Methionine was the signature residue of the binding site on the nucleoid-associated protein WPS_00290, recurring along its helices to form a flexible, largely nonpolar surface.

Target sequence: MNQAQMMQQMRKMQQEMARIQEELANTVVEGSASGGLVTVGITGEFQVKKVTIKPDAVDPDDVETLEDLLVVALNDALGKVQALSSQKMGALTGGLKIPGM

Starting binder, a nanobody (VHH): EVQLVESGGGVVQPGGSLRLSCAASGFTSTTLISYWYRQAAGIERELIASINSGGNTEYADSVKGRFTISRDNSENTMYLQMNSLRAEDTGLYYCVKILLNPGPFGKYSLSLHWGQGTLVTVSS

Modelled complex:
């Protein structure tokens, strides 16, 4: 076993990591507030793709409530993305072996 | 700055034991896999043992049954228990780690790090 074999293992890990990151980039996770009055779609690489606001969430005399709903929906989406990313990257950390030691 | 610092090397007689330590600091990234490598004079570095994040271990045939790799629960310190040492175990022992580094927008990168080595001499 030598340093070249370790670099091959590193390359294999980089390839698997790239596959996982591509999968995450193509996955949209939804966060929501107040039963779906406000929803936000965010990819696994934290790209915001969509915001949906139902008319019932909009009151021109109370913009603060809409702002609060957006914060809730965004934080919900961010938490779900973090959980999904951790789950997918966990397979990388648990499955690596060095062949032929 | 990632730092890997080996310790525990020394001079020991054949049949003796040593315990090497690798103290890791300067990162909050996940360690994917850790290795012990050794380098005897005039020879390329050779892989001796590995432990991955799941706790799975592998050993070179030359050390199976004599060496044990382990780590503490924090994963900041890794060990190599070396028993029944032989003259051919003499060399400079390196701690090596591959880290999974989080980046912006959910992207990750890998980095490879080597310690400076600790010298083990097995001699009568």
């Amino acid at each position: 076993m030598n340093q070249a074999q370790m670099m091959q293992q590193m390359r294999k890990m980089q390839q698997e990591m790239a596959r996982i990151q591509e999968e995450l980039a193509n996955t949209v996770v939804e966060g929501s507030a107040s039963g779906g009055l406000v929803t936000v779609g965010i990819t696994g690489e934290f790209q915001v793709k969509k915001v949906t606001i139902k008319p019932d969430a909009v009151d021109p005399d109370d913009v603060e409530t809409l702002e609060d709903l957006l914060v809730v929906a965004l934080n919900d989406a961010l938490g779900k993305v973090q959980a999904l990313s951790s789950q997918k990257m966990g397979a990388l950390t648990g499955g690596l072996k060095i062949p032929g030691m | 700055e990632v730092q890997l610092v080996e310790s525990g090397g020394g001079v020991v007689q054949p049949g003796g034991s040593l315990r090497l330590s690798c103290a890791a600091s300067g990162f909050t990234s996940t360690t994917l896999i850790s290795y012990w490598y050794r380098q005897a004079a005039g020879i390329e570095r050779e892989l001796i043992a590995s432990i991955n994040s799941g706790g799975n271990t592998e050993y070179a045939d030359s050390v199976k049954g004599r060496f044990t790799i382990s780590r503490d629960n924090s994963e900041n310190t890794m060990y190599l228990q070396m028993n029944s040492l032989r003259a051919e175990d003499t060399g400079l022992y390196y701690c090596v780690k591959i880290l999974l580094n989080p980046g912006p927008f959910g992207k990750y990168s890998l980095s490879l790090h080597w310690g400076q080595g600790t010298l083990v001499t097995v001699s009568s």

All structures and binding outcomes described here were computed predictions, and none was measured. Residues were numbered sequentially along each chain, without an antibody numbering scheme. Each variant was made from, and compared with, the working design, meaning the best binder up to that point.

## Variant 1: S53G and L100G

Once S53G and L100G were introduced, the predicted interaction weakened sharply. Binder Ser53 in CDR2 had hydrogen-bonded to the backbone of target Thr93, and Leu100 in CDR3 had rested against target Leu92. With both side chains removed, the binder could not be placed reliably. Neither replacement could be blamed alone, and both were dropped.

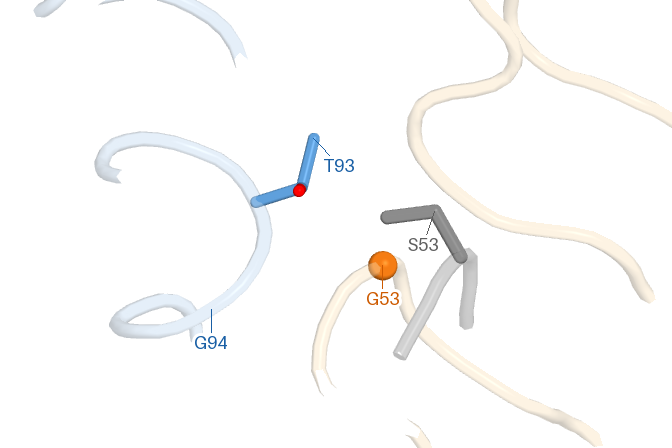
S53G is shown near target Thr93 and Gly94, with the old side chain in gray, the new residue in orange and the target residues in blue. In every panel, a dashed line is a polar contact in that particular model; a bond that most other predictions lack is treated as absent in the text.

## Variant 2: Y59F

With Y59F, the complex was predicted to form about as readily as before. Binder Tyr59 in CDR2 had no consistent partner, and phenylalanine only grazed target Met101, suggesting that the hydroxyl mattered little. Tyrosine stayed.

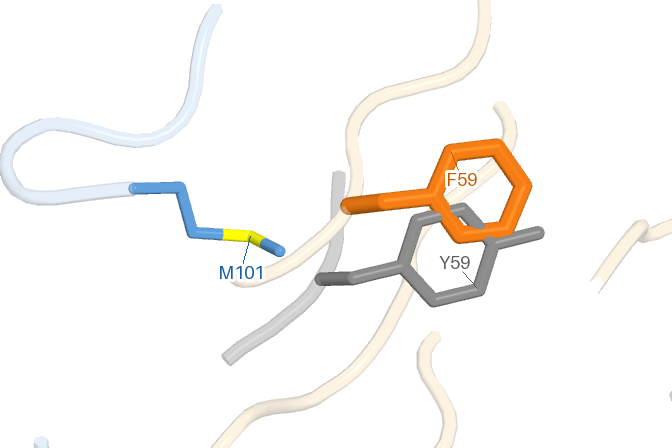
Y59F is shown beside target Met101.

## Variant 3: Y108W

Following Y108W, the binder was expected to bind more tightly. Tyr108 in CDR3 had lain against target Met17 and Met89 and hydrogen-bonded to target Ser85. Tryptophan preserved these contacts and also reached target Ser86, although a backbone hydrogen bond to target Gln21 was absent from this model. The larger ring probably covered the methionines more fully. This variant became the working design.

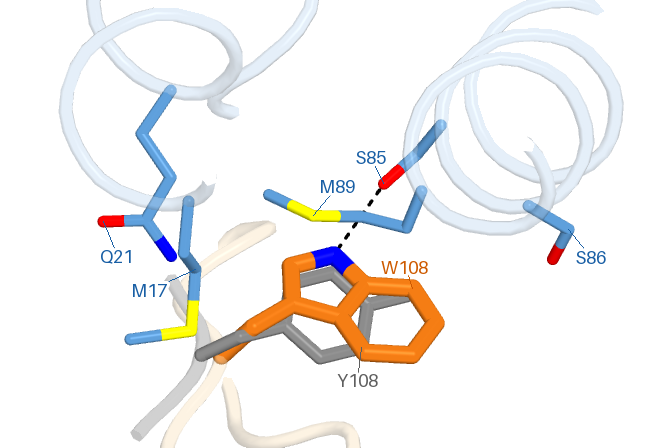
Y108W is shown among target Met17, Gln21, Ser85, Ser86 and Met89.

## Variant 4: N56Y and L110M

The computed effect of N56Y and L110M on binding was favorable. Binder position 56 in CDR2 made no lasting contact before or after. Met110 in CDR3 met the same target residues as leucine had: Met10, Met13, Gln14 and Met17. Elsewhere, binder Val96 gained contact with target Met6, and binder Leu100 with target Met17. Flexible methionine may have fitted the helix better, but its contribution was not isolated. Both replacements were carried forward.

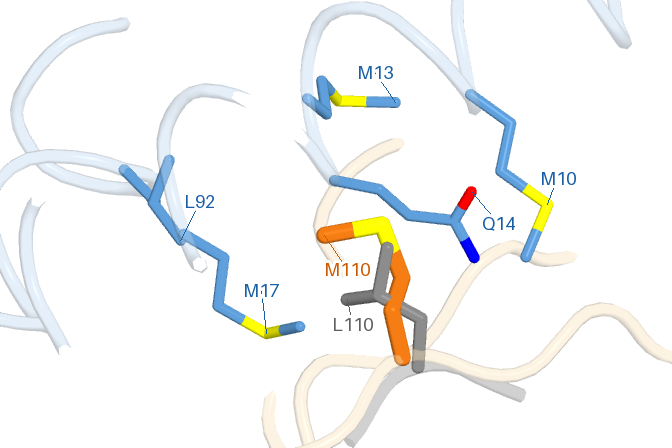
L110M is shown with target Met10, Met13, Gln14, Met17 and Leu92.

## Variant 5: G106L and K107Y

Once G106L and K107Y were introduced into CDR3, the modelled interaction weakened greatly. Binder Gly106 had formed a backbone hydrogen bond to target Gln21, and binder Lys107 a salt bridge with target Glu45. Both bonds disappeared. The leucine lay against target Phe46, Val81 and Gln82, while the tyrosine only brushed Gln21. Binder Leu100 and Met110 also lost target Met17 and Met10, respectively, suggesting a displaced loop. Neither replacement was kept.

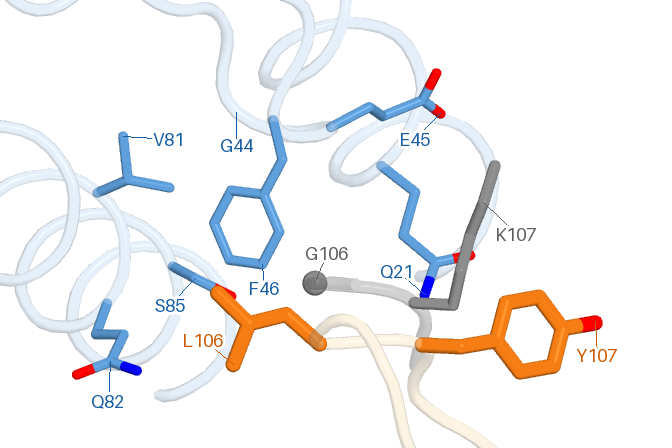
G106L and K107Y are shown with target Gln21, Glu45, Phe46, Val81 and Gln82.

## Variant 6: G106Q

With G106Q, the complex was predicted to form less readily. Glutamine contacted target Phe46, Gln82 and Ser85, hydrogen-bonding to the last. However, the backbone bond to target Gln21 vanished, as did the contact between binder Met110 and target Met10. Glycine, which was retained, may permit a loop shape that larger residues disfavor.

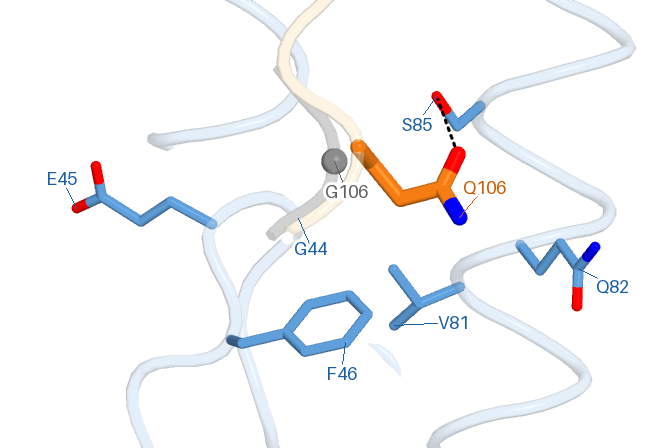
G106Q is shown near target Phe46, Gln82 and Ser85.

## Variant 7: F105K and G106N

Following F105K and G106N, the binder was expected to bind less tightly. Binder position 105 only skimmed the target loop around Glu45 with either side chain. Binder Asn106 touched target Phe46 and Ser85 and hydrogen-bonded to the backbone of target Gly44, but the bond to target Gln21 was again missing. This fitted a preference for glycine, although the lysine could have contributed. Both were discarded.

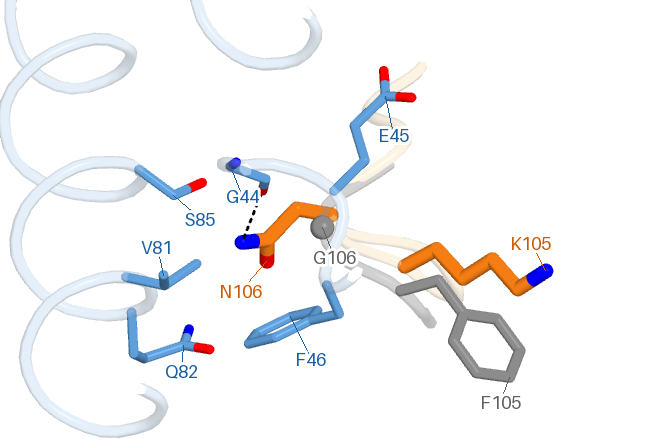
F105K and G106N are shown near target Gly44, Glu45, Phe46 and Ser85.

## Variant 8: N52D and W108Y

For N52D with W108Y, the predicted effect on binding was unfavorable. Binder position 52 in CDR2 remained in marginal contact with target Leu96. In the working design, Trp108 hydrogen-bonded to target Ser85 and, through the backbone, to target Gln21. Tyrosine kept the Gln21 bond and both methionine contacts but lost Ser85. Binder Gly106 also lost its Gln21 bond, and binder Met110 lost target Met10. The result agreed with the earlier advantage of tryptophan, and neither replacement was adopted.

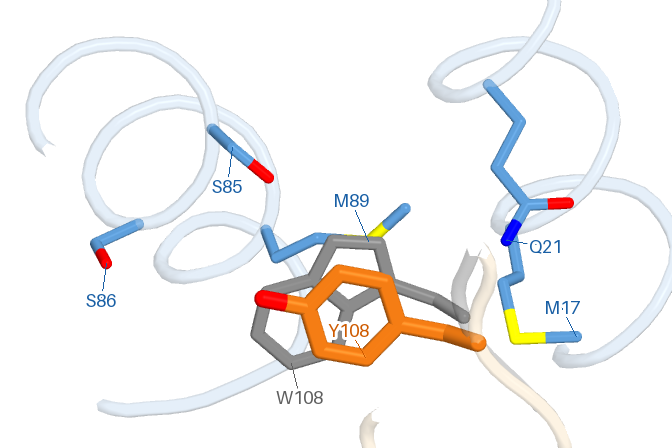
W108Y is shown among target Met17, Gln21, Ser85 and Met89.

## Variant 9: Y56L

Once Y56L was introduced, the predicted interaction persisted essentially unaltered. Leucine reached target Lys97, whereas binder Tyr56 had lacked a stable partner. This added contact with a target loop apparently counted for little, and tyrosine remained.

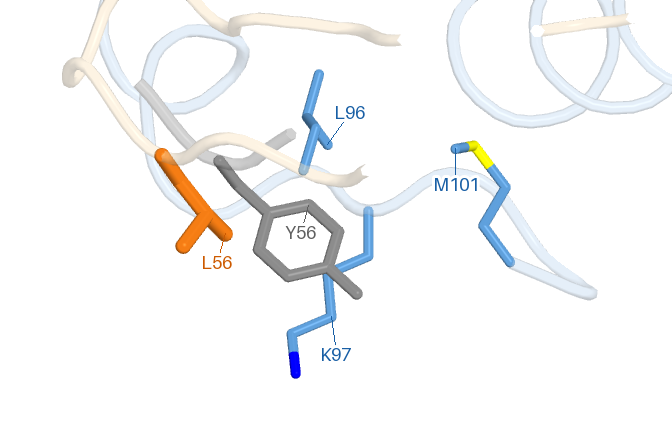
Y56L is shown near target Leu96, Lys97 and Met101.

## Variant 10: L100F

With L100F, the complex was predicted to form far less readily. Binder Leu100 had nestled among target Met17, Met89 and Leu92, whereas phenylalanine yielded no dependable binding arrangement. The rigid ring was plausibly too bulky for that space, and leucine was kept.

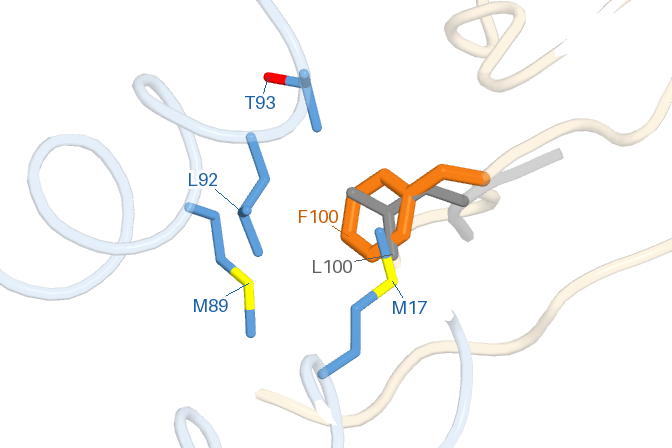
L100F is shown with target Met17, Met89, Leu92 and Thr93.

## Variant 11: L100N and F105M

Following L100N and F105M, the binder was expected to bind much less tightly. Binder Asn100 lost target Leu92 and scarcely reached target Met17 and Met89, and binder Gly106 lost its bond to target Gln21. Binder position 105 stayed peripheral. A polar amide in a nonpolar pocket was therefore the likelier cause, though it was not tested alone. The pair was dropped.

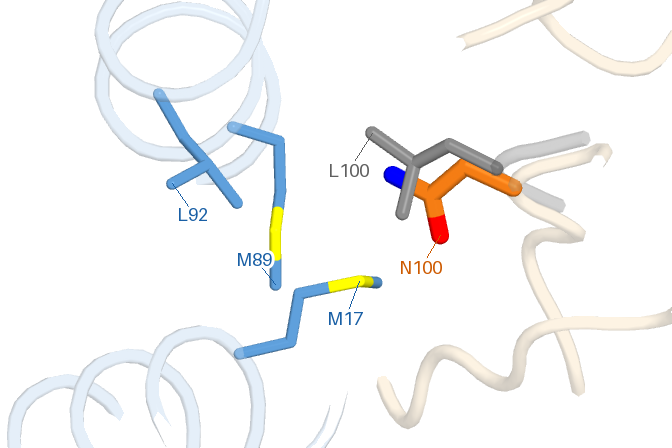
L100N is shown with target Met17, Met89 and Leu92.

## Variant 12: N52L and V96M

The computed effect of N52L and V96M on binding was unfavorable. Binder Leu52 engaged target Leu96, Lys97 and Ile98, where asparagine had only grazed the first, and binder position 96 still met target Met6. Binder Ile33 gained target Met13, but binder Tyr37, Trp108 and Met110 lost target Met6, Met17 and Met10, respectively. Contact with the loop seemed to come at the expense of the helix. The working design stood.

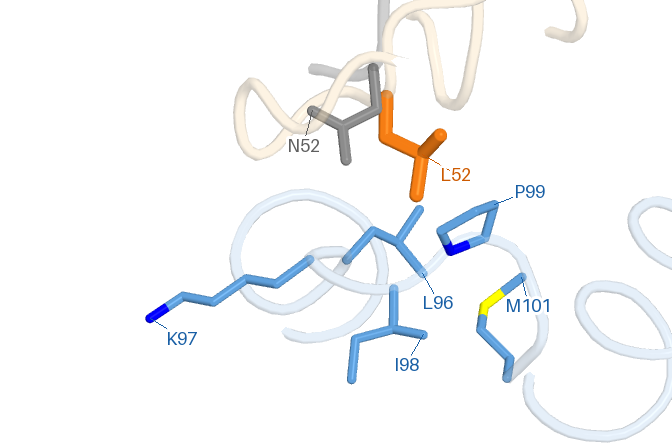
N52L is shown beside target Leu96, Lys97 and Ile98.

## Variant 13: L112A

Once L112A was introduced, the modelled interaction weakened. Leu112 in CDR3 had covered target Met6 and Met10, which alanine appeared too short to reach. Binder Val96, Ile98 and Trp108 also lost target Met6, Met13 and Met17, respectively. A new contact between binder Glu58 and target Met1 did not compensate, and leucine stayed.

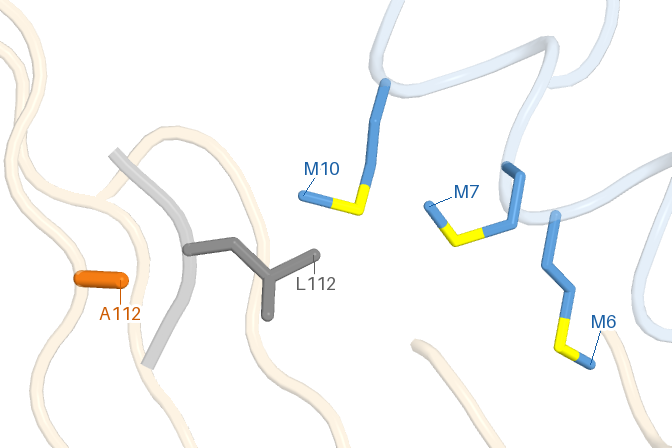
L112A is shown near target Met6, Met7 and Met10.

## Variant 14: W108Y and M110L

With W108Y and M110L, the complex was predicted to form far less readily. Binder Tyr108 retained its methionine contacts but lacked the hydrogen bonds to target Gln21 and Ser85, while binder position 110 kept its partners. Binder Ile33 gained target Met13, but binder Leu112 lost target Met10 and binder Trp114 lost target Gln3. The decline exceeded that of variant 8, hinting that binder Met110 mattered alongside Trp108. Both reversions were rejected.

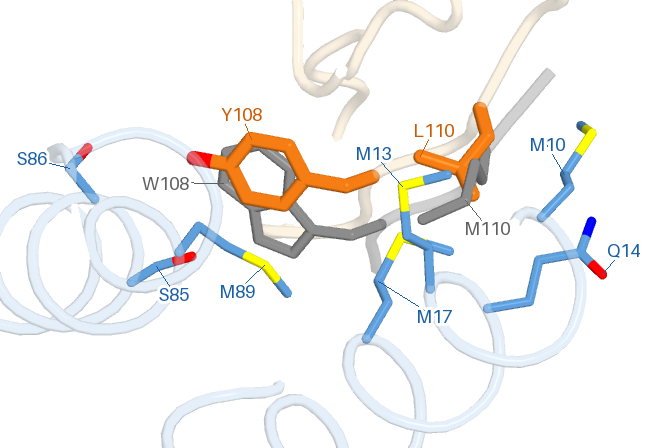
W108Y and M110L are shown with target Met10, Met13, Gln14, Met17, Ser85 and Met89.

## Variant 15: I33K

Following I33K, the binder was expected to bind more tightly. Ile33 in CDR1 had made only glancing contact with target Gln9 and Met13. Lysine hydrogen-bonded to Gln9 and to the backbone of target Met101, and also lay against that residue. Its long chain and terminal amine probably suited this polar edge of the site, linking the helix to the target's C-terminal tail. This variant became the working design.

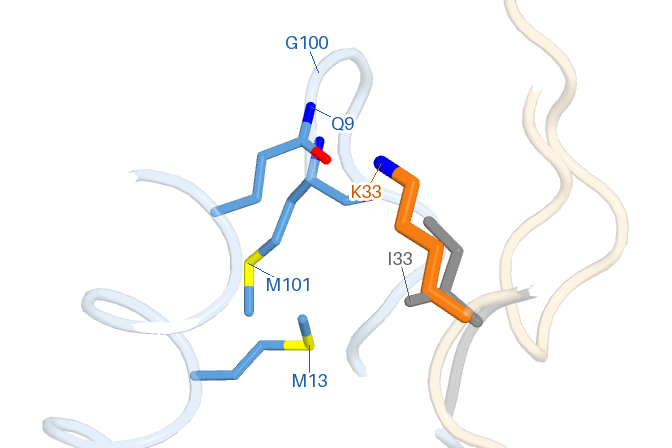
I33K is shown with target Gln9, Met13, Gly100 and Met101.

## Variant 16: W108H

For W108H, the predicted effect on binding was unfavorable. Histidine kept the contacts with target Met17, Met89 and Gln21 but made no hydrogen bond to target Ser85, and binder Gly106 lost its bond to Gln21. Like tyrosine, the smaller ring probably filled the site less well. Tryptophan was retained.

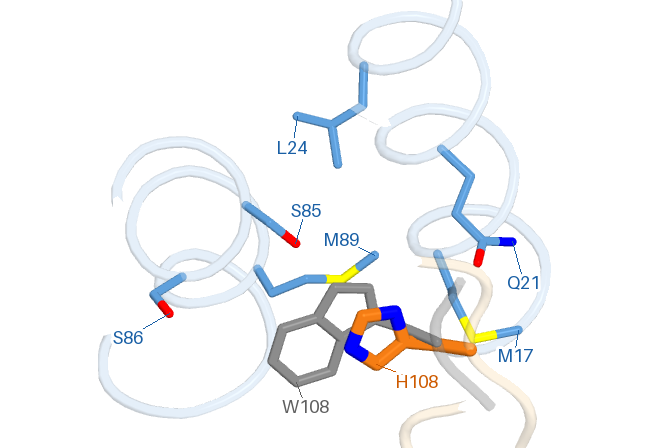
W108H is shown among target Met17, Gln21, Ser85 and Met89.

## Variant 17: E58W

Once E58W was introduced, the predicted interaction remained about the same. Glu58 in CDR2 had hydrogen-bonded to the backbone of target Gly100, whereas tryptophan found no regular partner. That bond appeared dispensable, but the replacement offered no gain and was not kept.

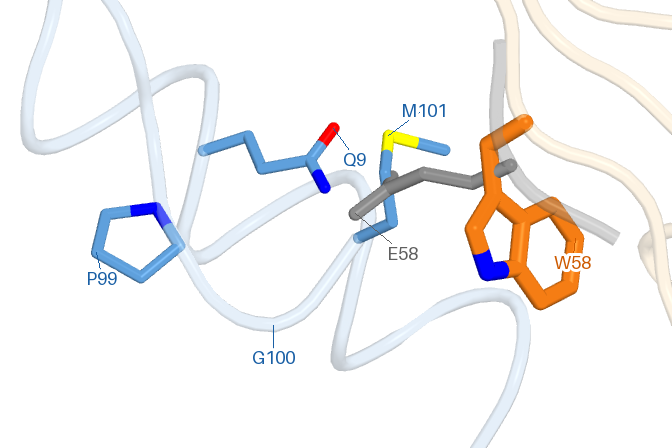
E58W is shown near target Gln9, Pro99, Gly100 and Met101.

## Final design and site preferences

Variant 15 was the best overall. It carried I33K, N56Y, Y108W and L110M, had a confidently modelled interface, and was predicted to bind far better than the starting nanobody.

Final sequence: EVQLVESGGGVVQPGGSLRLSCAASGFTSTTLKSYWYRQAAGIERELIASINSGGYTEYADSVKGRFTISRDNSENTMYLQMNSLRAEDTGLYYCVKILLNPGPFGKWSMSLHWGQGTLVTVSS

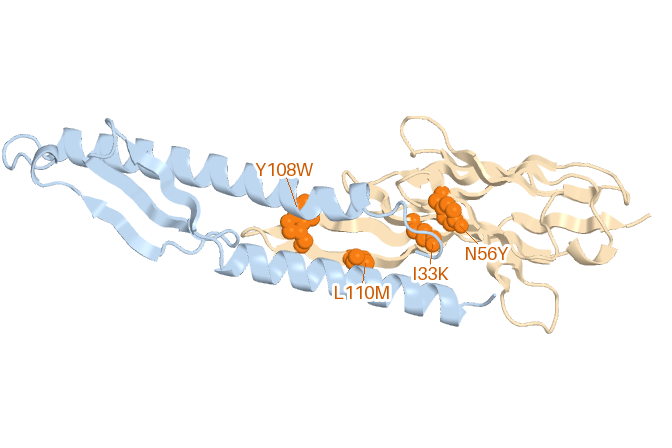
The whole final complex is shown with the target in pale blue, the binder in pale orange and the side chains that differ from the start as orange spheres.

The predictions favored a binder whose CDR3 covered the target's methionines with closely fitting nonpolar side chains: leucine at 100 and 112, tryptophan at 108 and probably methionine at 110, supported by Val96 and Ile98. At the polar margins, they favored binder Lys33 reaching target Gln9 and Met101, and binder Gly106 bonding through the backbone to target Gln21. Binder Lys107 beside target Glu45 and binder Ser53 beside target Thr93 may also have helped, but neither was tested alone. Binder positions 56, 58 and 59 tolerated the single replacements tried.

The predictions disfavored an aromatic ring at binder position 100, and probably a polar or absent side chain there, along with smaller residues at 108 or 112 and every side chain tried at 106. Extra contacts around the edge brought no predicted benefit when they came with a loss of contact along the methionine-rich helix.